The target was a bacterial DUF86 domain-containing protein. Its binding site was a mostly helical surface, formed by stretches near the two ends of the chain, where hydrophobic side chains lay among acidic and basic ones.

Target sequence: MDWSLIEQKLESLRRSIQRVKEKCPKNAAALGSDYDAQDILSLNLTRAVQMCVDIGTHLVARSEYPPPATMGKTFDILCESGIITADLANRLKKAVGFRNLAVHNYESINWAIVFAIATAHLQDFEEFAKAVVRLNDK

Starting nanobody (VHH) sequence: EVKLVESGGGLVQPGGSLRLSCAASGFTSEILLMGWYRQTPGKQRDLVADILFEDFIDYGDSVKGRFTISRDNTKNTVYLQMNSLKPEDTAVYYCAAALLKDVPRWYWGQGTQVTVSS

None of these binders was made or assayed, and all structures and binding effects were computed. Residues were numbered sequentially along each chain, without an antibody numbering scheme. Each design was built from and compared with the reference, meaning the best design up to that point, initially the starting nanobody.

The first design, F56G in CDR2, was predicted to bind far more weakly. In the reference, binder Phe56 rested against target Gln123, Glu126 and Glu127, whereas the glycine variant could not be placed reliably on the target. Removing the ring probably sacrificed packing against the aliphatic parts of those polar side chains.

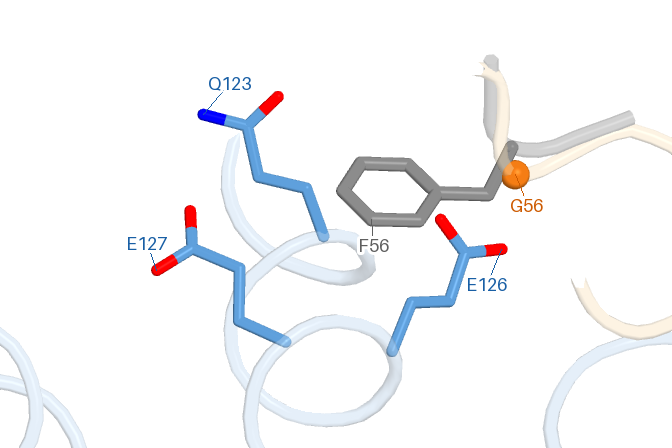
F56G beside target Gln123, Glu126 and Glu127, with old side chains in gray, new ones in orange and target residues in blue in all close-ups. In every panel, a dashed line is a polar contact in that particular model; the text goes by what most predictions agree on, which may be fewer bonds.

P104G in CDR3 left predicted affinity essentially unchanged and was not kept. Binder Pro104 had lain against target Trp3 and Asn136. Glycine instead formed a backbone hydrogen bond with Asn136, while binder Val103 gained contact with target Glu7, so gains and losses may have balanced.

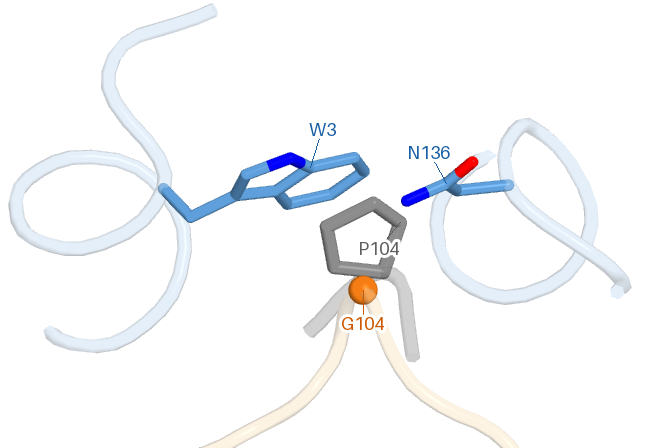
P104G with target Trp3 and Asn136.

Combining L32I in CDR1 with L52I and D55N in CDR2 decreased predicted affinity. Binder residue 32 remained marginal to the interface, and residue 52 shifted from target Glu126 toward Ala129 and Val133. The salt bridge from binder Asp55 to target Lys21 became a hydrogen bond, binder Asp58 switched from target Lys130 to Arg134, and binder Tyr37 lost its hydrogen bond to that arginine. The cost could not be assigned to one change.

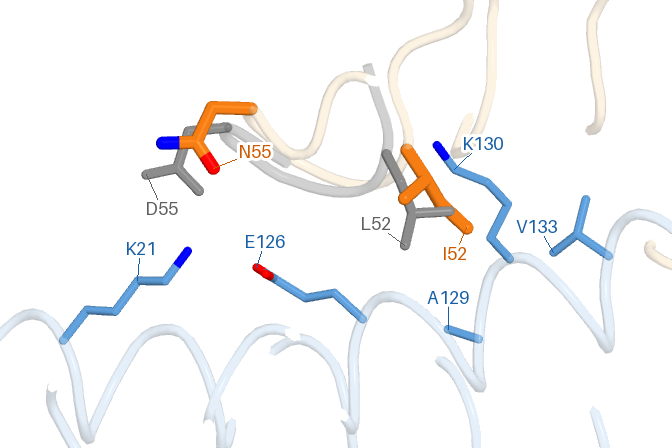
L52I and D55N with target Lys21, Glu126, Ala129, Lys130 and Val133.

D55P in CDR2 came out far behind in the prediction. Binder Asp55 had paired with target Lys21, despite lying near the like-charged target Glu126, and the proline variant gave no dependable model of the complex. Proline both removes the charge and restricts the backbone, and either effect could have been responsible.

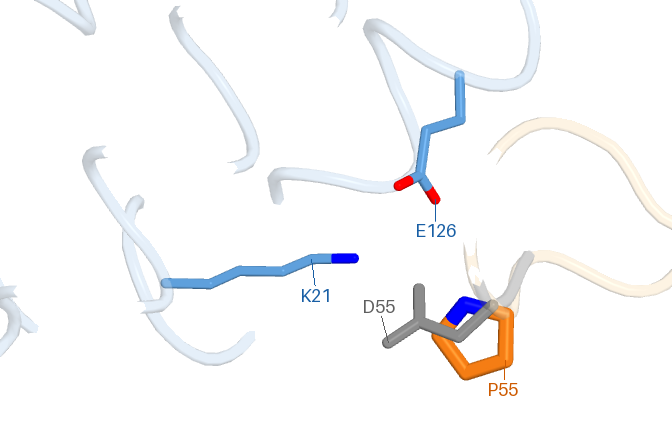
D55P with target Lys21 and Glu126.

F56N was predicted to impair binding. The asparagine hydrogen-bonded to target Glu126 and Lys130 but lacked the ring's packing against Gln123 and Glu127. Binder Tyr37 and Asp58 also changed partners. The new polar contacts apparently did not replace the broad, flat surface of phenylalanine.

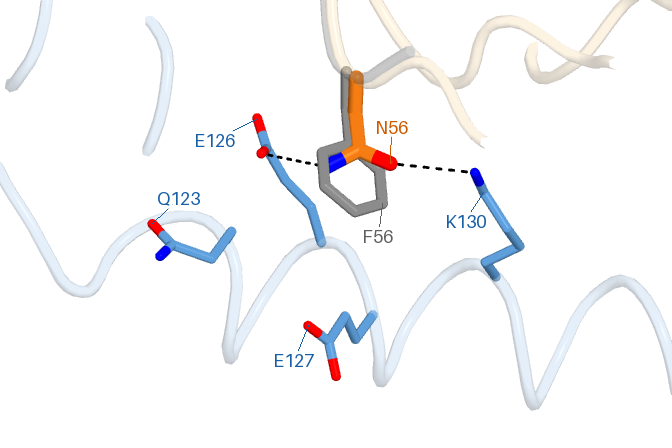
F56N with target Gln123, Glu126, Glu127 and Lys130.

With F56W, predicted affinity decreased. The binder shifted on the target, and the indole lay against target Leu13, Arg14, Ile17, Glu126 and Ala129, leaving Gln123 and Glu127. It formed new hydrogen bonds, but binder Leu33, Tyr37 and Leu52 each lost contact with a former partner. The larger ring seemed not to fit the original arrangement, suggesting that aromatic character alone was insufficient.

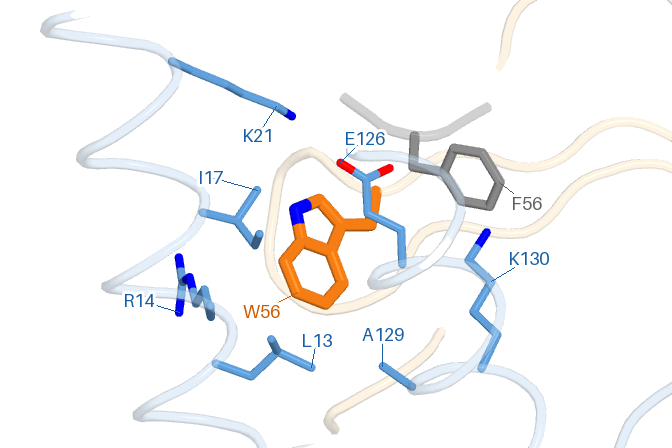
F56W with target Leu13, Arg14, Ile17, Lys21, Glu126, Ala129 and Lys130.

A design carrying E30Q in CDR1 and F53Y and E54M in CDR2 was predicted to bind much more weakly. Binder Glu30 and Glu54 had both formed salt bridges with target Arg14, and binder Phe53 had nestled against target Arg14, Ile17 and Ala129. No reliable pose emerged. Neutralizing the arginine's partners and adding a hydroxyl to a largely nonpolar contact were both plausible causes.

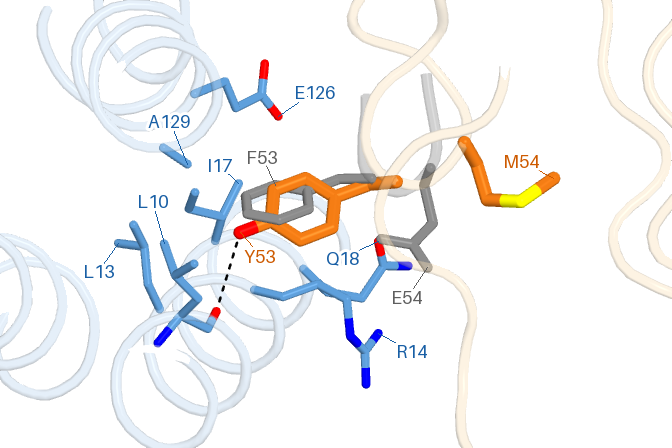
F53Y and E54M with nearby target residues, including Arg14, Ile17, Gln18 and Ala129.

L52R in CDR2, together with K101S and V103R in CDR3, sharply decreased predicted affinity. In the reference, binder Leu52 met target Glu126 and Lys130, binder Val103 met target Trp3 and Leu10, and binder Lys101 only grazed target Glu7. The variant's placement was uncertain. Long, charged arginines may have been hard to accommodate at these packing positions, although neither was examined alone.

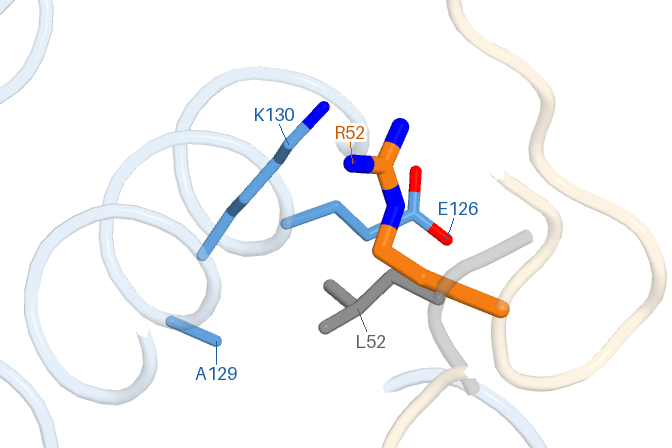
L52R with target Glu126, Ala129 and Lys130, the variant superimposed on the earlier design's pose.

V103G in CDR3 greatly increased predicted affinity, and this design became the reference. Valine had packed against target Trp3 and Leu10, whereas glycine only brushed Trp3. In CDR1, binder Ser29 gained a hydrogen bond to target Glu7, and binder Leu32 settled against target Leu10 and Val133. Binder Leu100 lost contact with target Glu11, and binder Trp106 lost its hydrogen bond to the target backbone. Removing the branched side chain may have let the loops seat better overall.

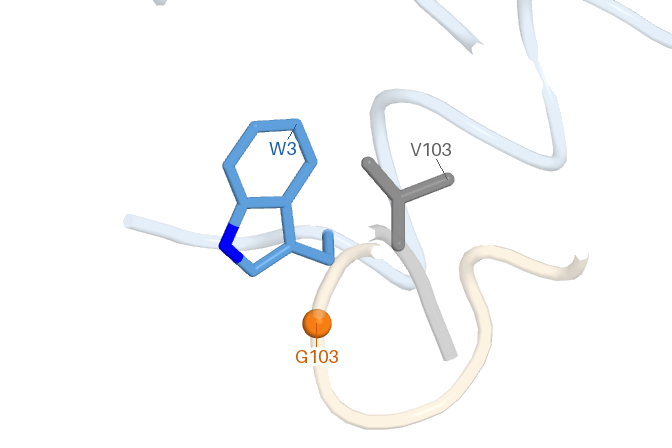
V103G with target Trp3, the valine-bearing binder superimposed on the variant's pose.

E30P in CDR1 came out ahead in the prediction and was carried forward alongside V103G. In the Gly103 background, binder Glu30 had lain against target Glu11, without its original salt bridge to target Arg14. Proline made only glancing contact with target Glu7 and Glu11. The benefit may have come from removing a negative charge beside an acidic patch, or from stiffening the loop.

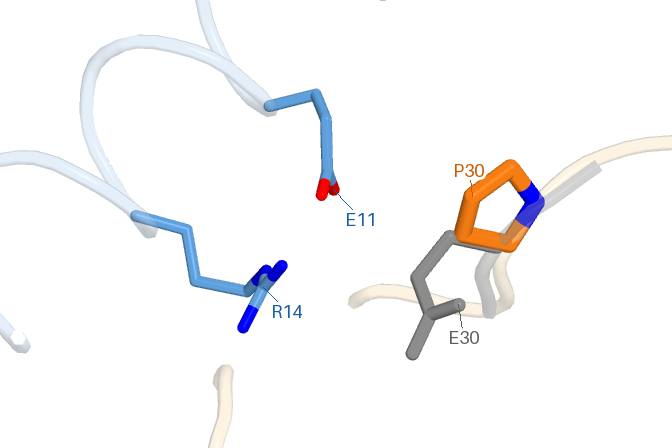
E30P with target Glu11 and Arg14.

The K101Y design, changed in CDR3, was predicted to bind more weakly. Binder Lys101 had skimmed target Trp3, Ser4 and Glu7, while tyrosine packed against Glu7 and formed a backbone hydrogen bond with it. These added contacts did not explain the result, though losing a positive charge near the glutamate may have mattered.

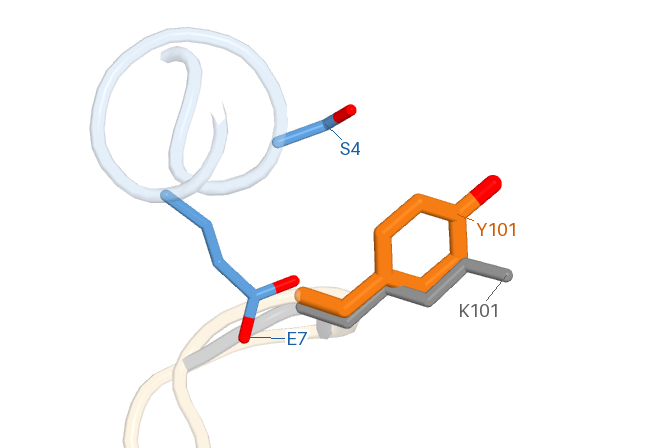
K101Y with target Ser4 and Glu7.

D50Q and E54Y in CDR2, with L100W in CDR3, were predicted to impair binding severely. Binder Asp50 had formed salt bridges with target Lys130 and Arg134, binder Glu54 had paired with target Arg14, and binder Leu100 had contacted target Trp3 and Val133. The variant could not be modelled with confidence. Lost charge pairing, added bulk in CDR3, or both could have accounted for this.

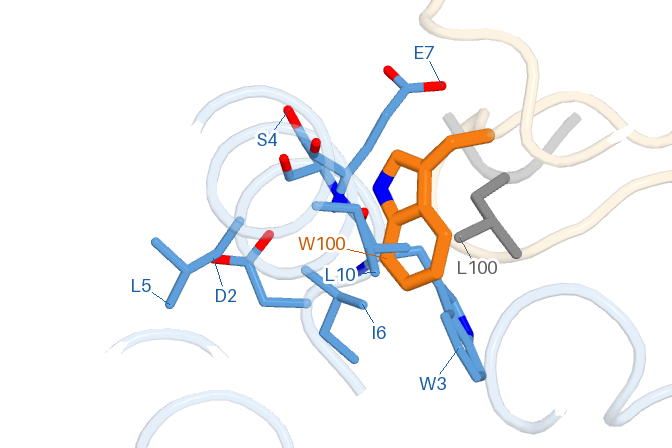
L100W with target residues including Trp3, Ile6, Glu7 and Leu10, the variant superimposed on the earlier design's pose.

Predicted affinity fell steeply with D55Q and F56E in CDR2 plus W106N in CDR3. Binder Gln55 reached target Lys21 through a hydrogen bond in place of the salt bridge. Binder Glu56 put a negative charge beside target Glu126 and Glu127, where the phenyl ring had been. Binder Trp106 had covered target Arg134 and Asp137, but asparagine scarcely reached the surface. Repulsion and lost packing probably both contributed.

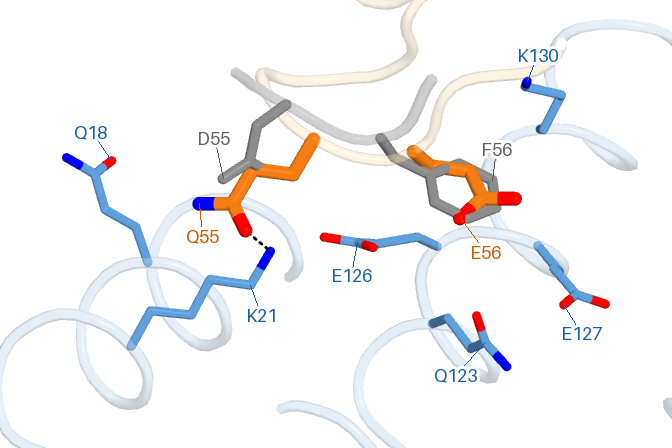
F56E and D55Q with target Gln18, Lys21, Gln123, Glu126, Glu127 and Lys130.

A design with L33Y in CDR1, E54Y in CDR2 and the CDR3 reversion G103V finished far behind in the prediction. Binder Tyr33 kept the leucine's contacts with target Lys130 and Val133 but not Arg134. Binder Tyr54 offered target Arg14 a hydrogen bond instead of a salt bridge, and the restored valine found no stable partner. The result was consistent with the earlier preference for glycine at 103, without isolating it.

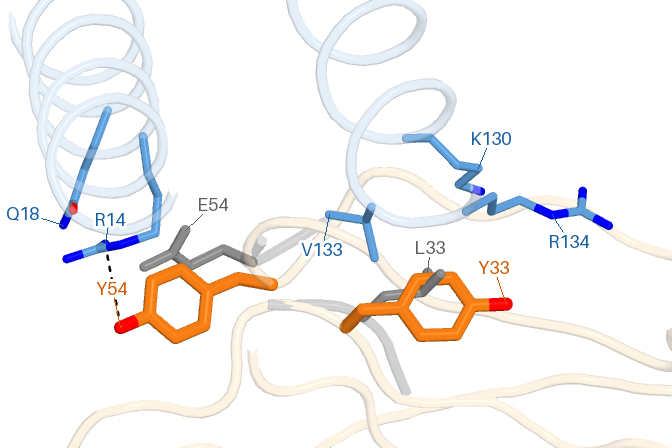
L33Y and E54Y with target Arg14, Gln18, Lys130, Val133 and Arg134.

F56K decreased predicted affinity. Binder Phe56 had by then spanned target Gln123, Glu126, Glu127 and Lys130. Lysine retained packing only with Glu126, formed no salt bridge, and brought its positive charge near target Lys130. As with the other replacements here, losing the phenyl ring's fit was a likely cause.

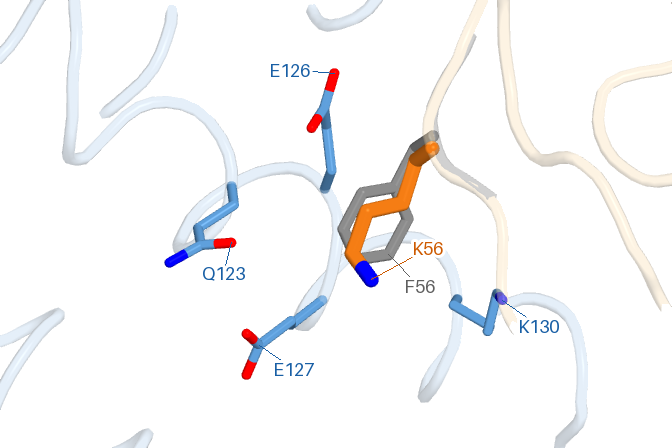
F56K with target Gln123, Glu126, Glu127 and Lys130.

With L32W in CDR1 and D50E and L52D in CDR2, the nanobody was predicted to bind far more weakly. Binder Leu32 had touched target Leu10 and Val133, binder Asp50 had paired with target Lys130 and Arg134, and binder Leu52 had rested on target Glu126, Ala129 and Lys130. No trustworthy pose was obtained. An acid next to Glu126 was one possible cause, as were crowding by the tryptophan and altered salt-bridge geometry.

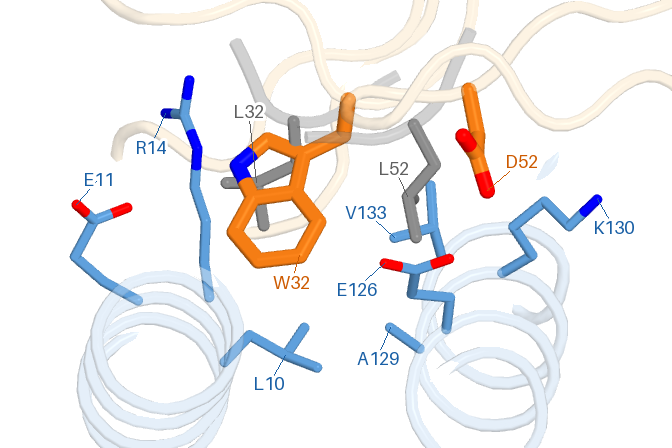
L32W and L52D with target residues including Leu10, Glu126, Ala129, Lys130 and Val133.

The CDR3 changes L99I, L100I and D102G were together predicted to improve binding, and all entered the reference. Binder Ile100 lay against target Trp3, Glu7 and Leu10, whereas leucine had met Trp3 and Val133. Binder residue 99 still lacked a steady contact, and binder Gly102 lightly touched target Trp3. Binder Pro104 gained packing against target Val133, and binder Trp106 regained its hydrogen bond to that residue's backbone, while binder Leu32 and Leu33 lost some packing. CDR3 appeared to fit better as a whole, but no single change could be credited.

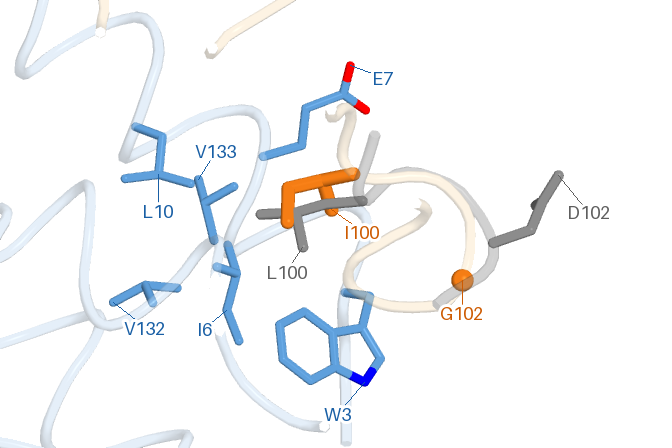
L100I and D102G with target Trp3, Ile6, Glu7, Leu10, Val132 and Val133.

E54D in CDR2 came out about level in the prediction, so the reference was retained. The shorter acid preserved the salt bridge to target Arg14 and gave up contact with target Gln18, while binder Pro30 gained packing against target Glu11. Charge seemed to matter more than side-chain length at this position.

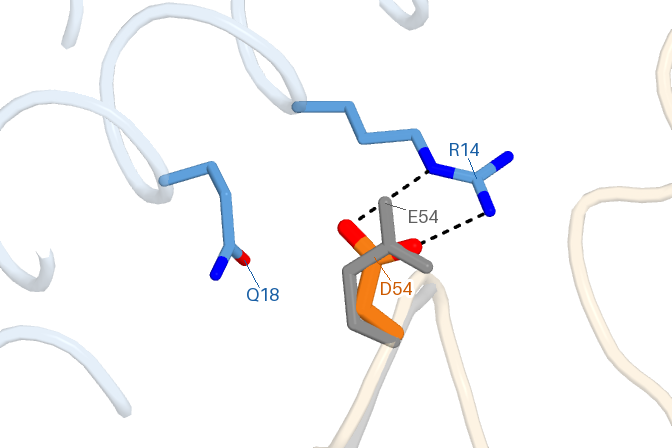
E54D with target Arg14 and Gln18.

The best design overall carried E30P, L99I, L100I, D102G and V103G. It was predicted to bind far more tightly than the starting nanobody, and its interface was modelled with confidence.

Final sequence: EVKLVESGGGLVQPGGSLRLSCAASGFTSPILLMGWYRQTPGKQRDLVADILFEDFIDYGDSVKGRFTISRDNTKNTVYLQMNSLKPEDTAVYYCAAAIIKGGPRWYWGQGTQVTVSS

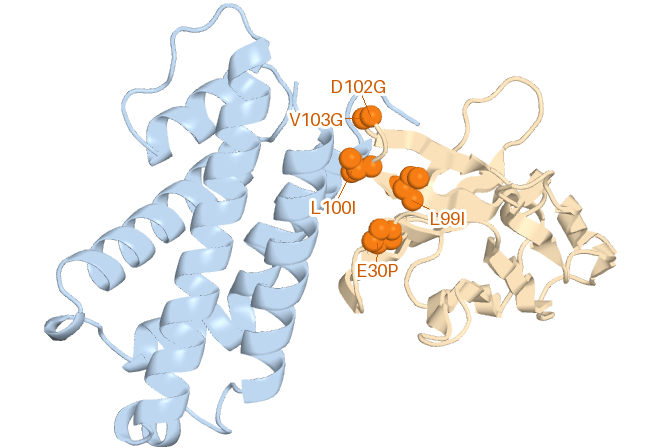
The whole final complex, with the target in pale blue, the binder in pale orange and the side chains that differ from the start as orange spheres.

Taken together, the predictions favored a binder whose CDR2 combined hydrophobic packing with acids facing the target's basic residues. The clearest preference was for binder Phe56, lying across target Gln123, Glu126, Glu127 and Lys130, since glycine, asparagine, tryptophan and lysine each did worse as single changes. Binder Leu52 and Phe53 extended this packing to target Ala129 and Ile17. On the charged side, binder Asp50 paired with target Lys130 and Arg134, binder Asp58 with target Lys130, binder Asp55 with target Lys21, and either acid at binder position 54 with target Arg14. The binder's framework Tyr37 added a hydrogen bond to target Arg134.

In the binder's other loops, the predictions favored proline over glutamate at 30, lysine over tyrosine at 101 and, strongly, glycine over valine at 103. Binder Ile100, Pro104 and Trp106 supplied nonpolar surface around target Trp3, Leu10 and Val133, although glycine was tolerated at 104. The predictions argued against proline at binder position 55 and, on evidence from combined changes only, against neutralizing the CDR2 acids, placing a charge at 52, enlarging residues 32 or 100, or shrinking residue 106.